# Designing a minibinder against a bacterial thioesterase

How can a small protein grip a surface that mixes greasy side chains, charges and the exposed edge of a β-strand? Backbone groups need hydrogen-bond partners, nonpolar groups need cover, and burying a charge costs it its water. This site on a bacterial thioesterase family protein poses all these demands together.

Target sequence: MSHQTFAHLHRVTYAECTIGNHVYYSRYLDLLETARGEFFRALGMTFQQWHEHDTVFPVIEANLRYKAAARYDDVLTIEIWLTELERVRMGFSHRICNEKQKLLVEASTLHVCASANDKLKRLPEDLVKKLRPYLAPPAGAT

Starting binder, 74 residues: MRPRFRERLRAALEFLDDILDANDFPDEFPPDVTLRLRQDFDGSVDLSFESDDVEIVAVFHRGRLVYLRARRFS

The predicted pose of the binder on its target:
């Protein structure tokens, strides 16, 4: 009963932090987006390449739970897997941990597949095949 | 890549920043804060920012604020 996870390492920069030396809450959305971009690159086709084939994946829902702060120069591990993989929708879960493996942020995003002019379309089958190993069972399943 | 969804999300977060500033919330978020964002093709954006101490809920339709609730609990 397992699924694969993708992991992206990110070193916190000054630009992401407030003067109080913690990552500003909304910057995590940028970190998650970057990690998803690296995930797609690892699968073999970037978001830009999908866009060039008239395919985009806009976020329609995001939920972030902030547990503890990240600070300048922390190395974050951003883990990604899927919680939903449907005809026109895909859902990701993300976990952000520091080098001491402390959980900092839990996040989920829900995306639809669309054309560049916002018409819904089916997720490409070759993408679905590549994403399926990362799909977690429903919560509570063993 | 510049879909309308990205612009609406950015606008909602900028609005949240304005609400936090107007109510003297610190830049540093409190522990166990949950941020929720939802948007649809019809131009709606729902936003909530919640903790034990704070509840901010805002709804936008086509860039126009149509609901706002901001509360602080002691």
């Amino acid at each position: 009963m397992s699924h694969q996870t993708f992991a992206h390492l990110h070193r916190v920069t000054y630009a992401e932090c407030t003067i109080g030396n913690h990552v500003y809450y909304s910057r995590y959305l940028d970190l998650l987006e970057t990690a998803r971009g690296e995930f797609f690159r690892a699968l073999g086709m970037t978001f830009q390449q999908w866009h060039e084939h008239d395919t985009v994946f806009p976020v329609i829902e995001a939920n972030l739970r902030y547990k503890a702060a990240a600070r300048y120069d922390d190395v974050l591990t951003i883990e990604i897997w899927l919680t939903e993989l449907e005809r026109v929708r895909m859902g990701f879960s993300h976990r952000i941990c520091n080098e001491k493996q402390k959980l900092l942020v839990e996040a989920s995003t829900l995306h639809v597949c669309a054309s560049a002019n916002d018409k819904l379309k089916r997720l490409p089958e070759d993408l679905v095949k590549k994403l399926r190993p990362y799909l977690a069972p429903p919560a509570g399943a063993t | 890549m510049r879909p309308r969804f990205r612009e609406r999300l950015r606008a909602a977060l900028e609005f949240l920043d304005d609400i936090l500033d107007a109510n003297d919330f610190p830049d540093e978020f409190p522990p166990d804060v949950t941020l929720r964002l939802r948007q649809d093709f019809d131009g709606s954006v729902d936003l909530s920012f919640e903790s034990d101490d704070v509840e901010i809920v805002a709804v936008f339709h086509r860039g126009r604020l149509v609901y706002l609730r901001a509360r602080r609990f002691s």

Each round makes changes to the baseline, the best design so far. All structures and outcomes here are computed predictions, not laboratory measurements.

## Round 1

Problem: What follows from L20K in the binder's first helix and E28Q in the loop after it?

Solution: The predicted effect is strongly negative. L20 grazes target Y25 and E28 rests on target H22, but the variant has no reliable placement, so its contacts cannot explain the result. The baseline stays.

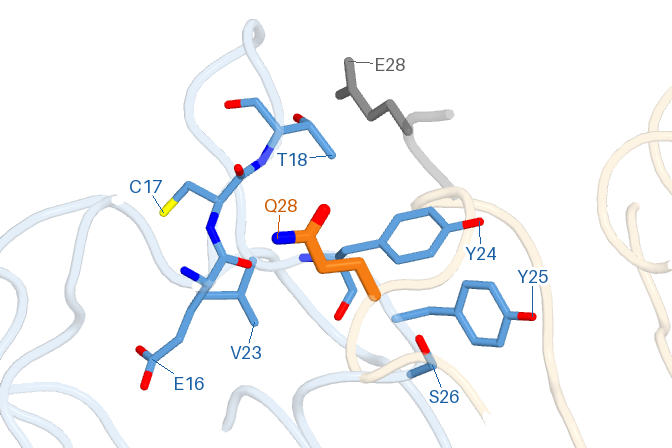
E28Q near target T18, Y24 and Y25, with the variant overlaid on the earlier pose; old side chains are gray, new ones orange and target residues blue. These views use one predicted model apiece and draw its polar contacts as dashes; the text goes by what most predictions agree on, which may be fewer bonds.

## Round 2

Problem: How does the binder fare with E28D in the loop and F49Y in its second strand?

Solution: The pair is computed to be unfavorable and is dropped. The shorter D28 hardly reaches target H22, while position 49 has no consistent contact before or after. Weaker packing on H22 may outweigh new contacts with target L64, A68 and A69.

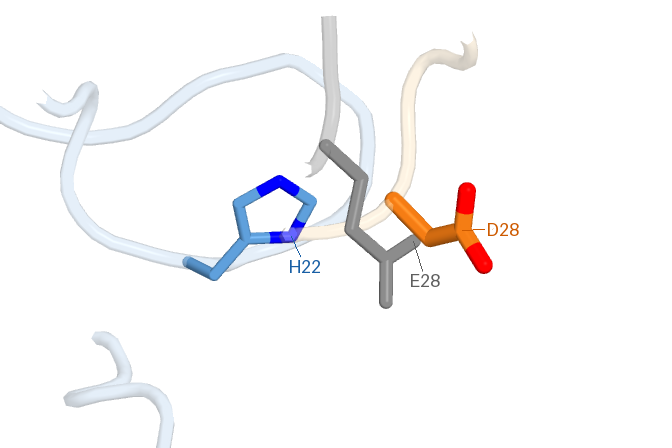
E28D beside target H22.

## Round 3

Problem: What happens when the binder's first strand takes D32Y and T34V?

Solution: The variant underperforms badly in silico and is discarded. D32 makes a backbone hydrogen bond with target Y66 and a salt bridge with target K67; tyrosine loses both. V34 gains packing on target R65, apparently too little to repay the loss.

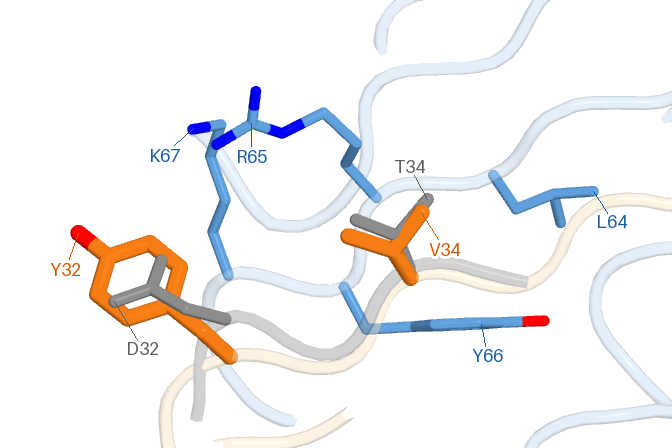
D32Y and T34V with target L64, R65, Y66 and K67.

## Round 4

Problem: What is the effect of F29R in the loop with V33I in the first strand?

Solution: Together they are predicted to destabilize the complex greatly, so the baseline stands. F29 lies against target Y25 and Y66, whereas arginine finds no stable partner. I33 keeps its backbone bond to Y66 and reaches Y25, but the binder shifts and its L35 leaves Y25. A charged side chain probably suits this aromatic patch poorly.

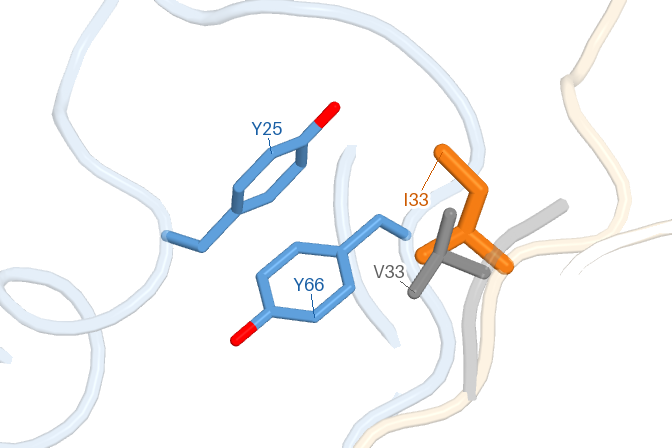
V33I beside target Y25 and Y66.

## Round 5

Problem: Where do F5S and L13F, both in the first helix, take the design?

Solution: The predicted effect is negative, and neither is kept. Serine gives up the packing of F5 on target P58 and I60. F13 spreads from target L29 onto Y25 and S26, while binder F41 trades target L120 for P58. Losing the ring at position 5 plausibly costs more than the new contacts return.

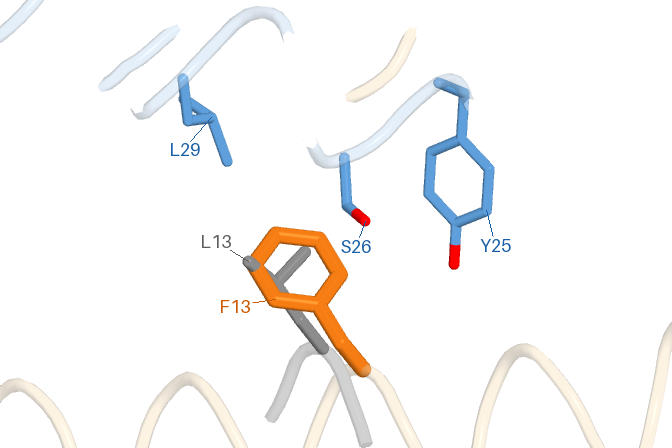
L13F with target Y25, S26 and L29.

## Round 6

Problem: What comes of F5V in the helix with P31F in the loop?

Solution: This combination underperforms in silico and is set aside. Valine still touches target P58 but misses I60, and position 31 only brushes target Y66 with either residue. Position 5 seems to need reach as well as nonpolar character, although removing the proline could also matter.

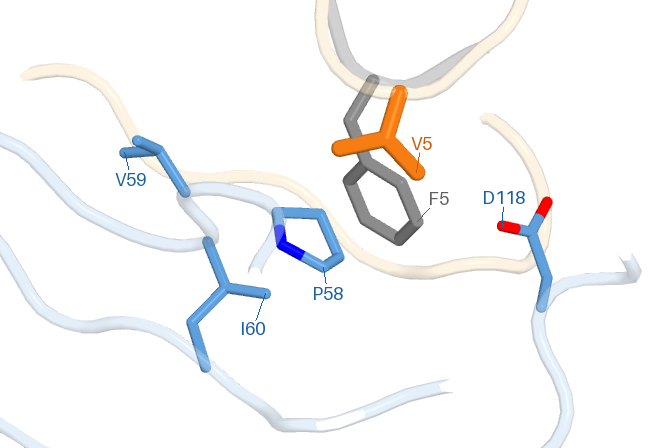
F5V with target P58, V59, I60 and D118.

## Round 7

Problem: How do the helix changes L13H and L20M compare with the baseline?

Solution: They are computed to be highly unfavorable and are not retained. H13 still meets target L29, and M20 settles onto target Y25. However, binder L16 loses Y25, and binder D17 loses target Y24 while gaining a hydrogen bond to target S26. Polar histidine against a leucine, or the rearranged helix contacts, may be responsible.

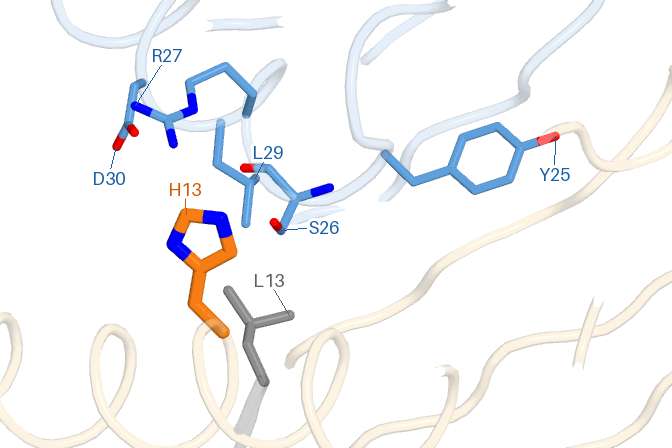
L13H with target Y25, S26, R27, L29 and D30.

## Round 8

Problem: What do V33T and L37I do in the first strand?

Solution: The pair is predicted to stabilize the complex, and both changes enter the baseline. T33 keeps its packing and backbone bond with target Y66, and I37 keeps its backbone bond with target A62. Elsewhere, binder D27, L35 and F49 gain packing on target T18, L64 and Y25, respectively. Both new residues are β-branched, a shape that favors strands, so they may seat this strand better; their separate contributions are unknown.

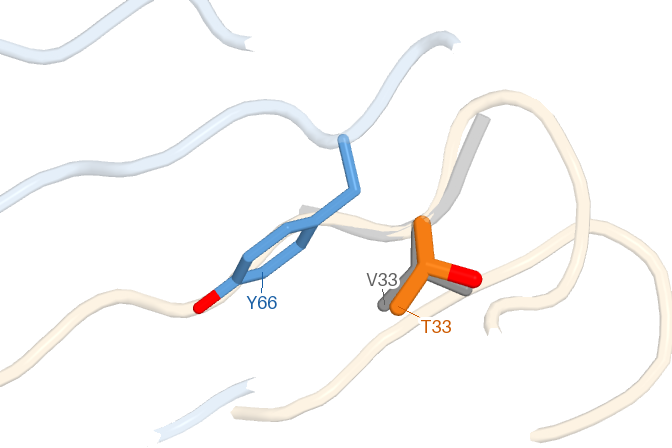
V33T beside target Y66.

## Round 9

Problem: What results from putting E28P and F29P into the loop?

Solution: The variant outperforms the baseline in silico and replaces it. P28 gives up a backbone hydrogen bond to target H22 but packs against both H22 and A69. F29 only skims target Y25 in the outgoing baseline, whereas P29 sits against Y25 and Y66. Binder D27 exchanges packing on target T18 for a hydrogen bond to H22. Adjacent prolines restrict the backbone and may hold the loop in a shape that fits these rings.

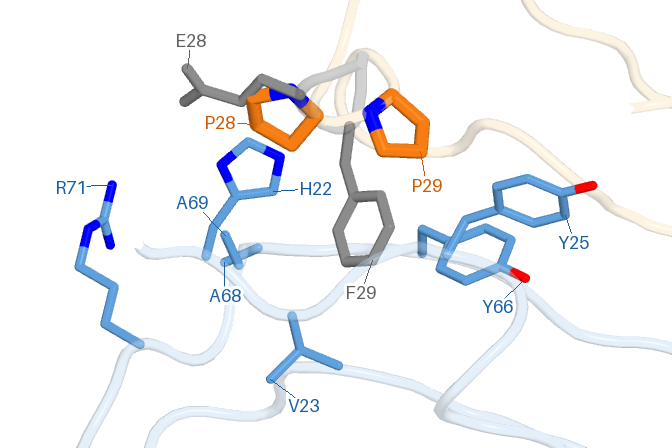
E28P and F29P with target H22, Y25, Y66 and A69.

## Round 10

Problem: How does the design respond to D17E in the helix and P29K in the loop?

Solution: The predicted effect is severely negative, so the baseline holds. D17 hydrogen-bonds to target Y24 and Y25; the longer glutamate bonds to target S26 instead. K29 leaves target Y25 and Y66, binder P28 moves from target H22 and A69 to Y25, and the salt bridge from binder D32 to target K67 disappears. As in round 4, a charge at position 29 may be disruptive, though D17E could share the blame.

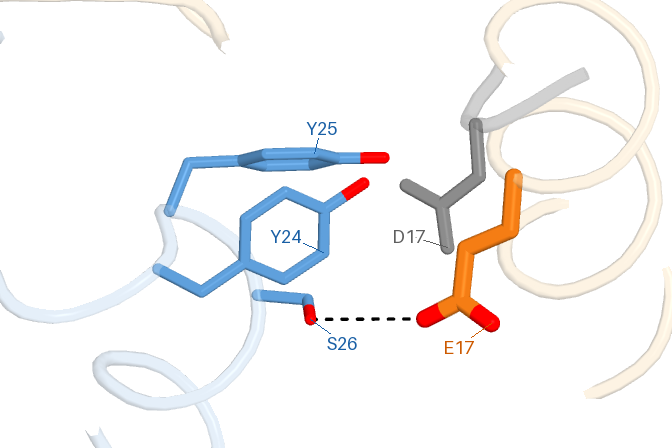
D17E with target Y24, Y25 and S26.

## Round 11

Problem: What is the outcome of R6E in the helix with P26L in the loop?

Solution: The predicted effect is about neutral, and the baseline is unchanged. Glutamate removes the salt bridge from R6 to target E33, while position 26 has no lasting target contact either way. That bridge appears dispensable, unless P26L masks its loss.

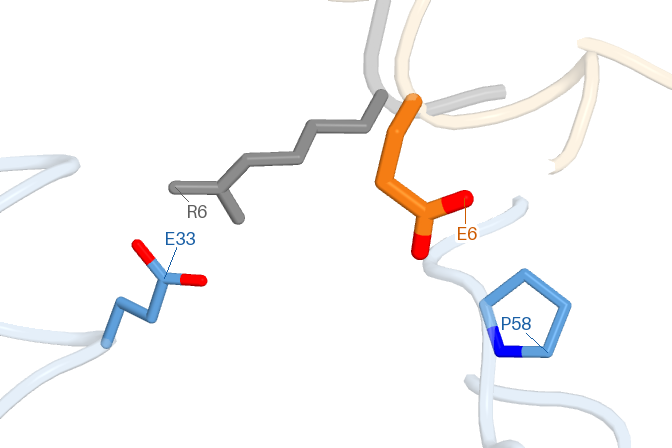
R6E with target E33 and P58.

## Round 12

Problem: What follows from F5L in the helix and D32W in the first strand?

Solution: These changes are predicted to destabilize the complex and are dropped. Like valine, L5 touches target P58 but misses I60. W32 keeps the backbone bond to target Y66 and lies against target R65 and K67, but cannot form a salt bridge, and binder T34 loses R65. Either change could account for the decline.

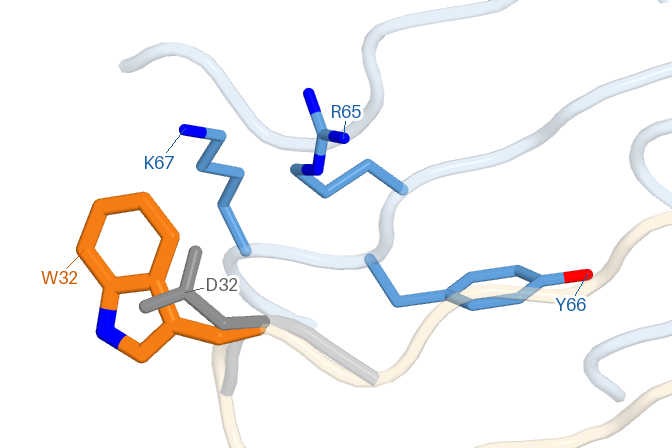
D32W with target R65, Y66 and K67.

## Round 13

Problem: How do P30R in the loop and R36N in the first strand fare?

Solution: They perform about level with the baseline in silico and are not adopted. Position 30 stays at the fringe of target Y66. Position 36 swaps packing on target N63 for a hydrogen bond to target E61, and binder R4 gains contact with target D118. These polar contacts may be roughly interchangeable.

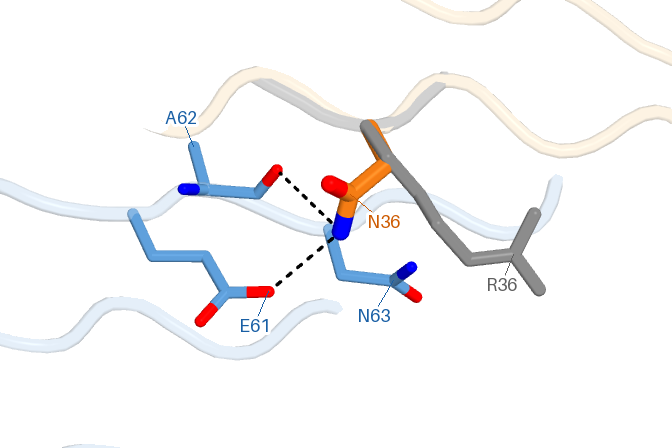
R36N with target E61, A62 and N63.

## Round 14

Problem: What happens with R6Y in the helix and Q39Y in the first strand?

Solution: The result is computed to be unfavorable, leaving the baseline in place. Y6 loses the salt bridge to target E33. Y39 retains packing and backbone pairing with target I60 but loses glutamine's hydrogen bond to the backbone of target V59. Since round 11 tolerates losing the bridge, position 39 is the likelier cause.

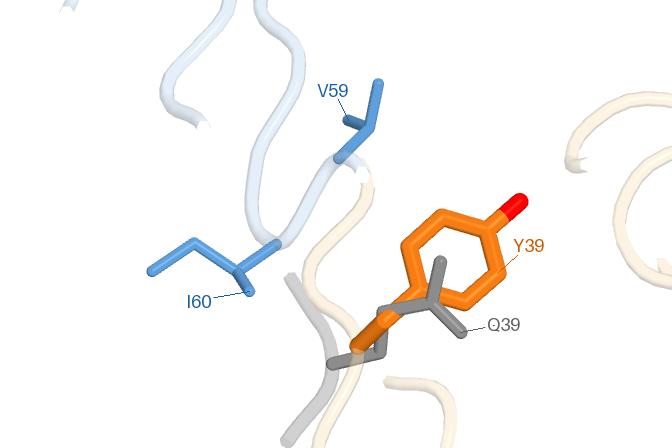
Q39Y beside target V59 and I60.

## Round 15

Problem: What is the effect of L16R in the helix with R38E in the first strand?

Solution: The variant underperforms by a wide margin in silico and is discarded. R16 still lies on target Y25, position 38 remains only loosely near target I60 and E61, and binder R2 gains a salt bridge to target D118. The contacts do not explain the drop. Partly burying arginine, or placing glutamate near E61, could be costly.

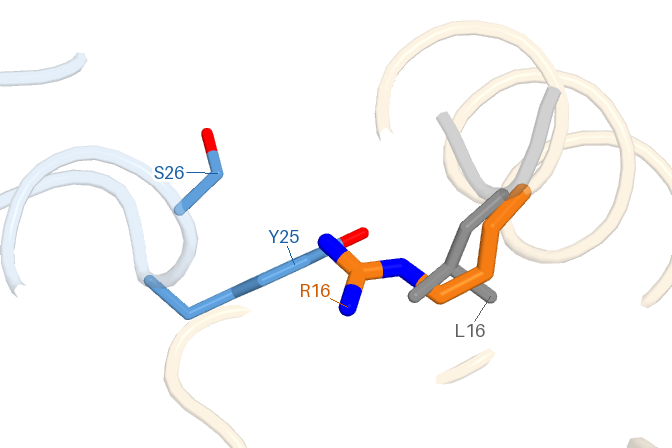
L16R beside target Y25 and S26.

## Round 16

Problem: What comes of R6F in the helix with Q39E in the first strand?

Solution: The predicted effect is negative, and the baseline remains. F6 has no persistent target contact. E39 keeps backbone pairing with target I60 but loses packing there, along with the hydrogen bond to target V59. Binder F5 gains V59, while F41 loses target L120. Glutamine's amide can donate a hydrogen bond, which charged glutamate cannot, and this may explain the difference.

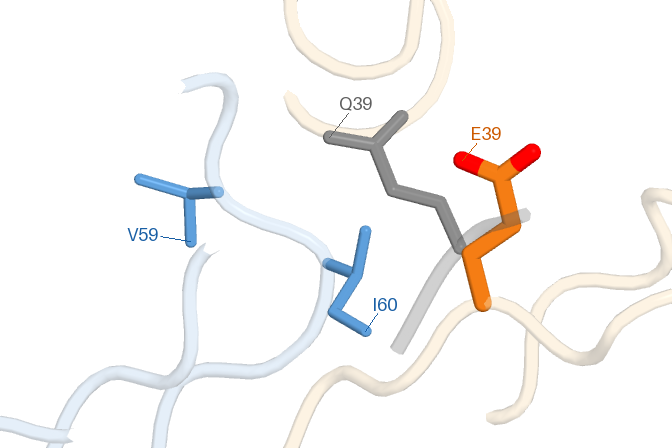
Q39E beside target V59 and I60.

## What this target wants

The best design comes from round 9 and carries E28P, F29P, V33T and L37I. It is computed to be far more favorable than the start, with a confidently predicted interface.

Final binder: MRPRFRERLRAALEFLDDILDANDFPDPPPPDTTLRIRQDFDGSVDLSFESDDVEIVAVFHRGRLVYLRARRFS

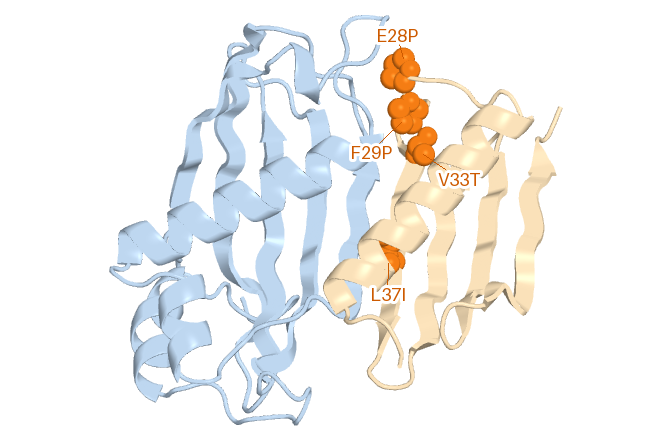
The final complex, with the target pale blue, the binder pale orange and side chains that differ from the start as orange spheres.

The predictions favor a binder strand that pairs with the target's edge: D32 and T33 with target Y66, L35 with L64, I37 with A62, and Q39 with I60. β-branched residues suit positions 33 and 37 together. Side chains appear to secure the ends, with aspartate at 32 meeting target K67 and glutamine at 39 bonding to the backbone of target V59.

They also favor nonpolar cover for target Y25, supplied by binder L16, L20, P29, L35 and F49. Prolines at 28 and 29 fit the patch around target H22, Y66 and A69, and the short D17 bonds to target Y24 and Y25. Farther along, binder L13 meets target L29, F5 spans target P58 and I60, and F41 covers target V112, D118 and L120.

The modelled results argue against positive charges at binder positions 16, 20 and 29, smaller residues at 5, aromatics at 32, and replacing D17 or Q39. Positions 6, 26, 30 and 36 look more tolerant. Because every change comes with a partner, each preference for a single position remains an inference.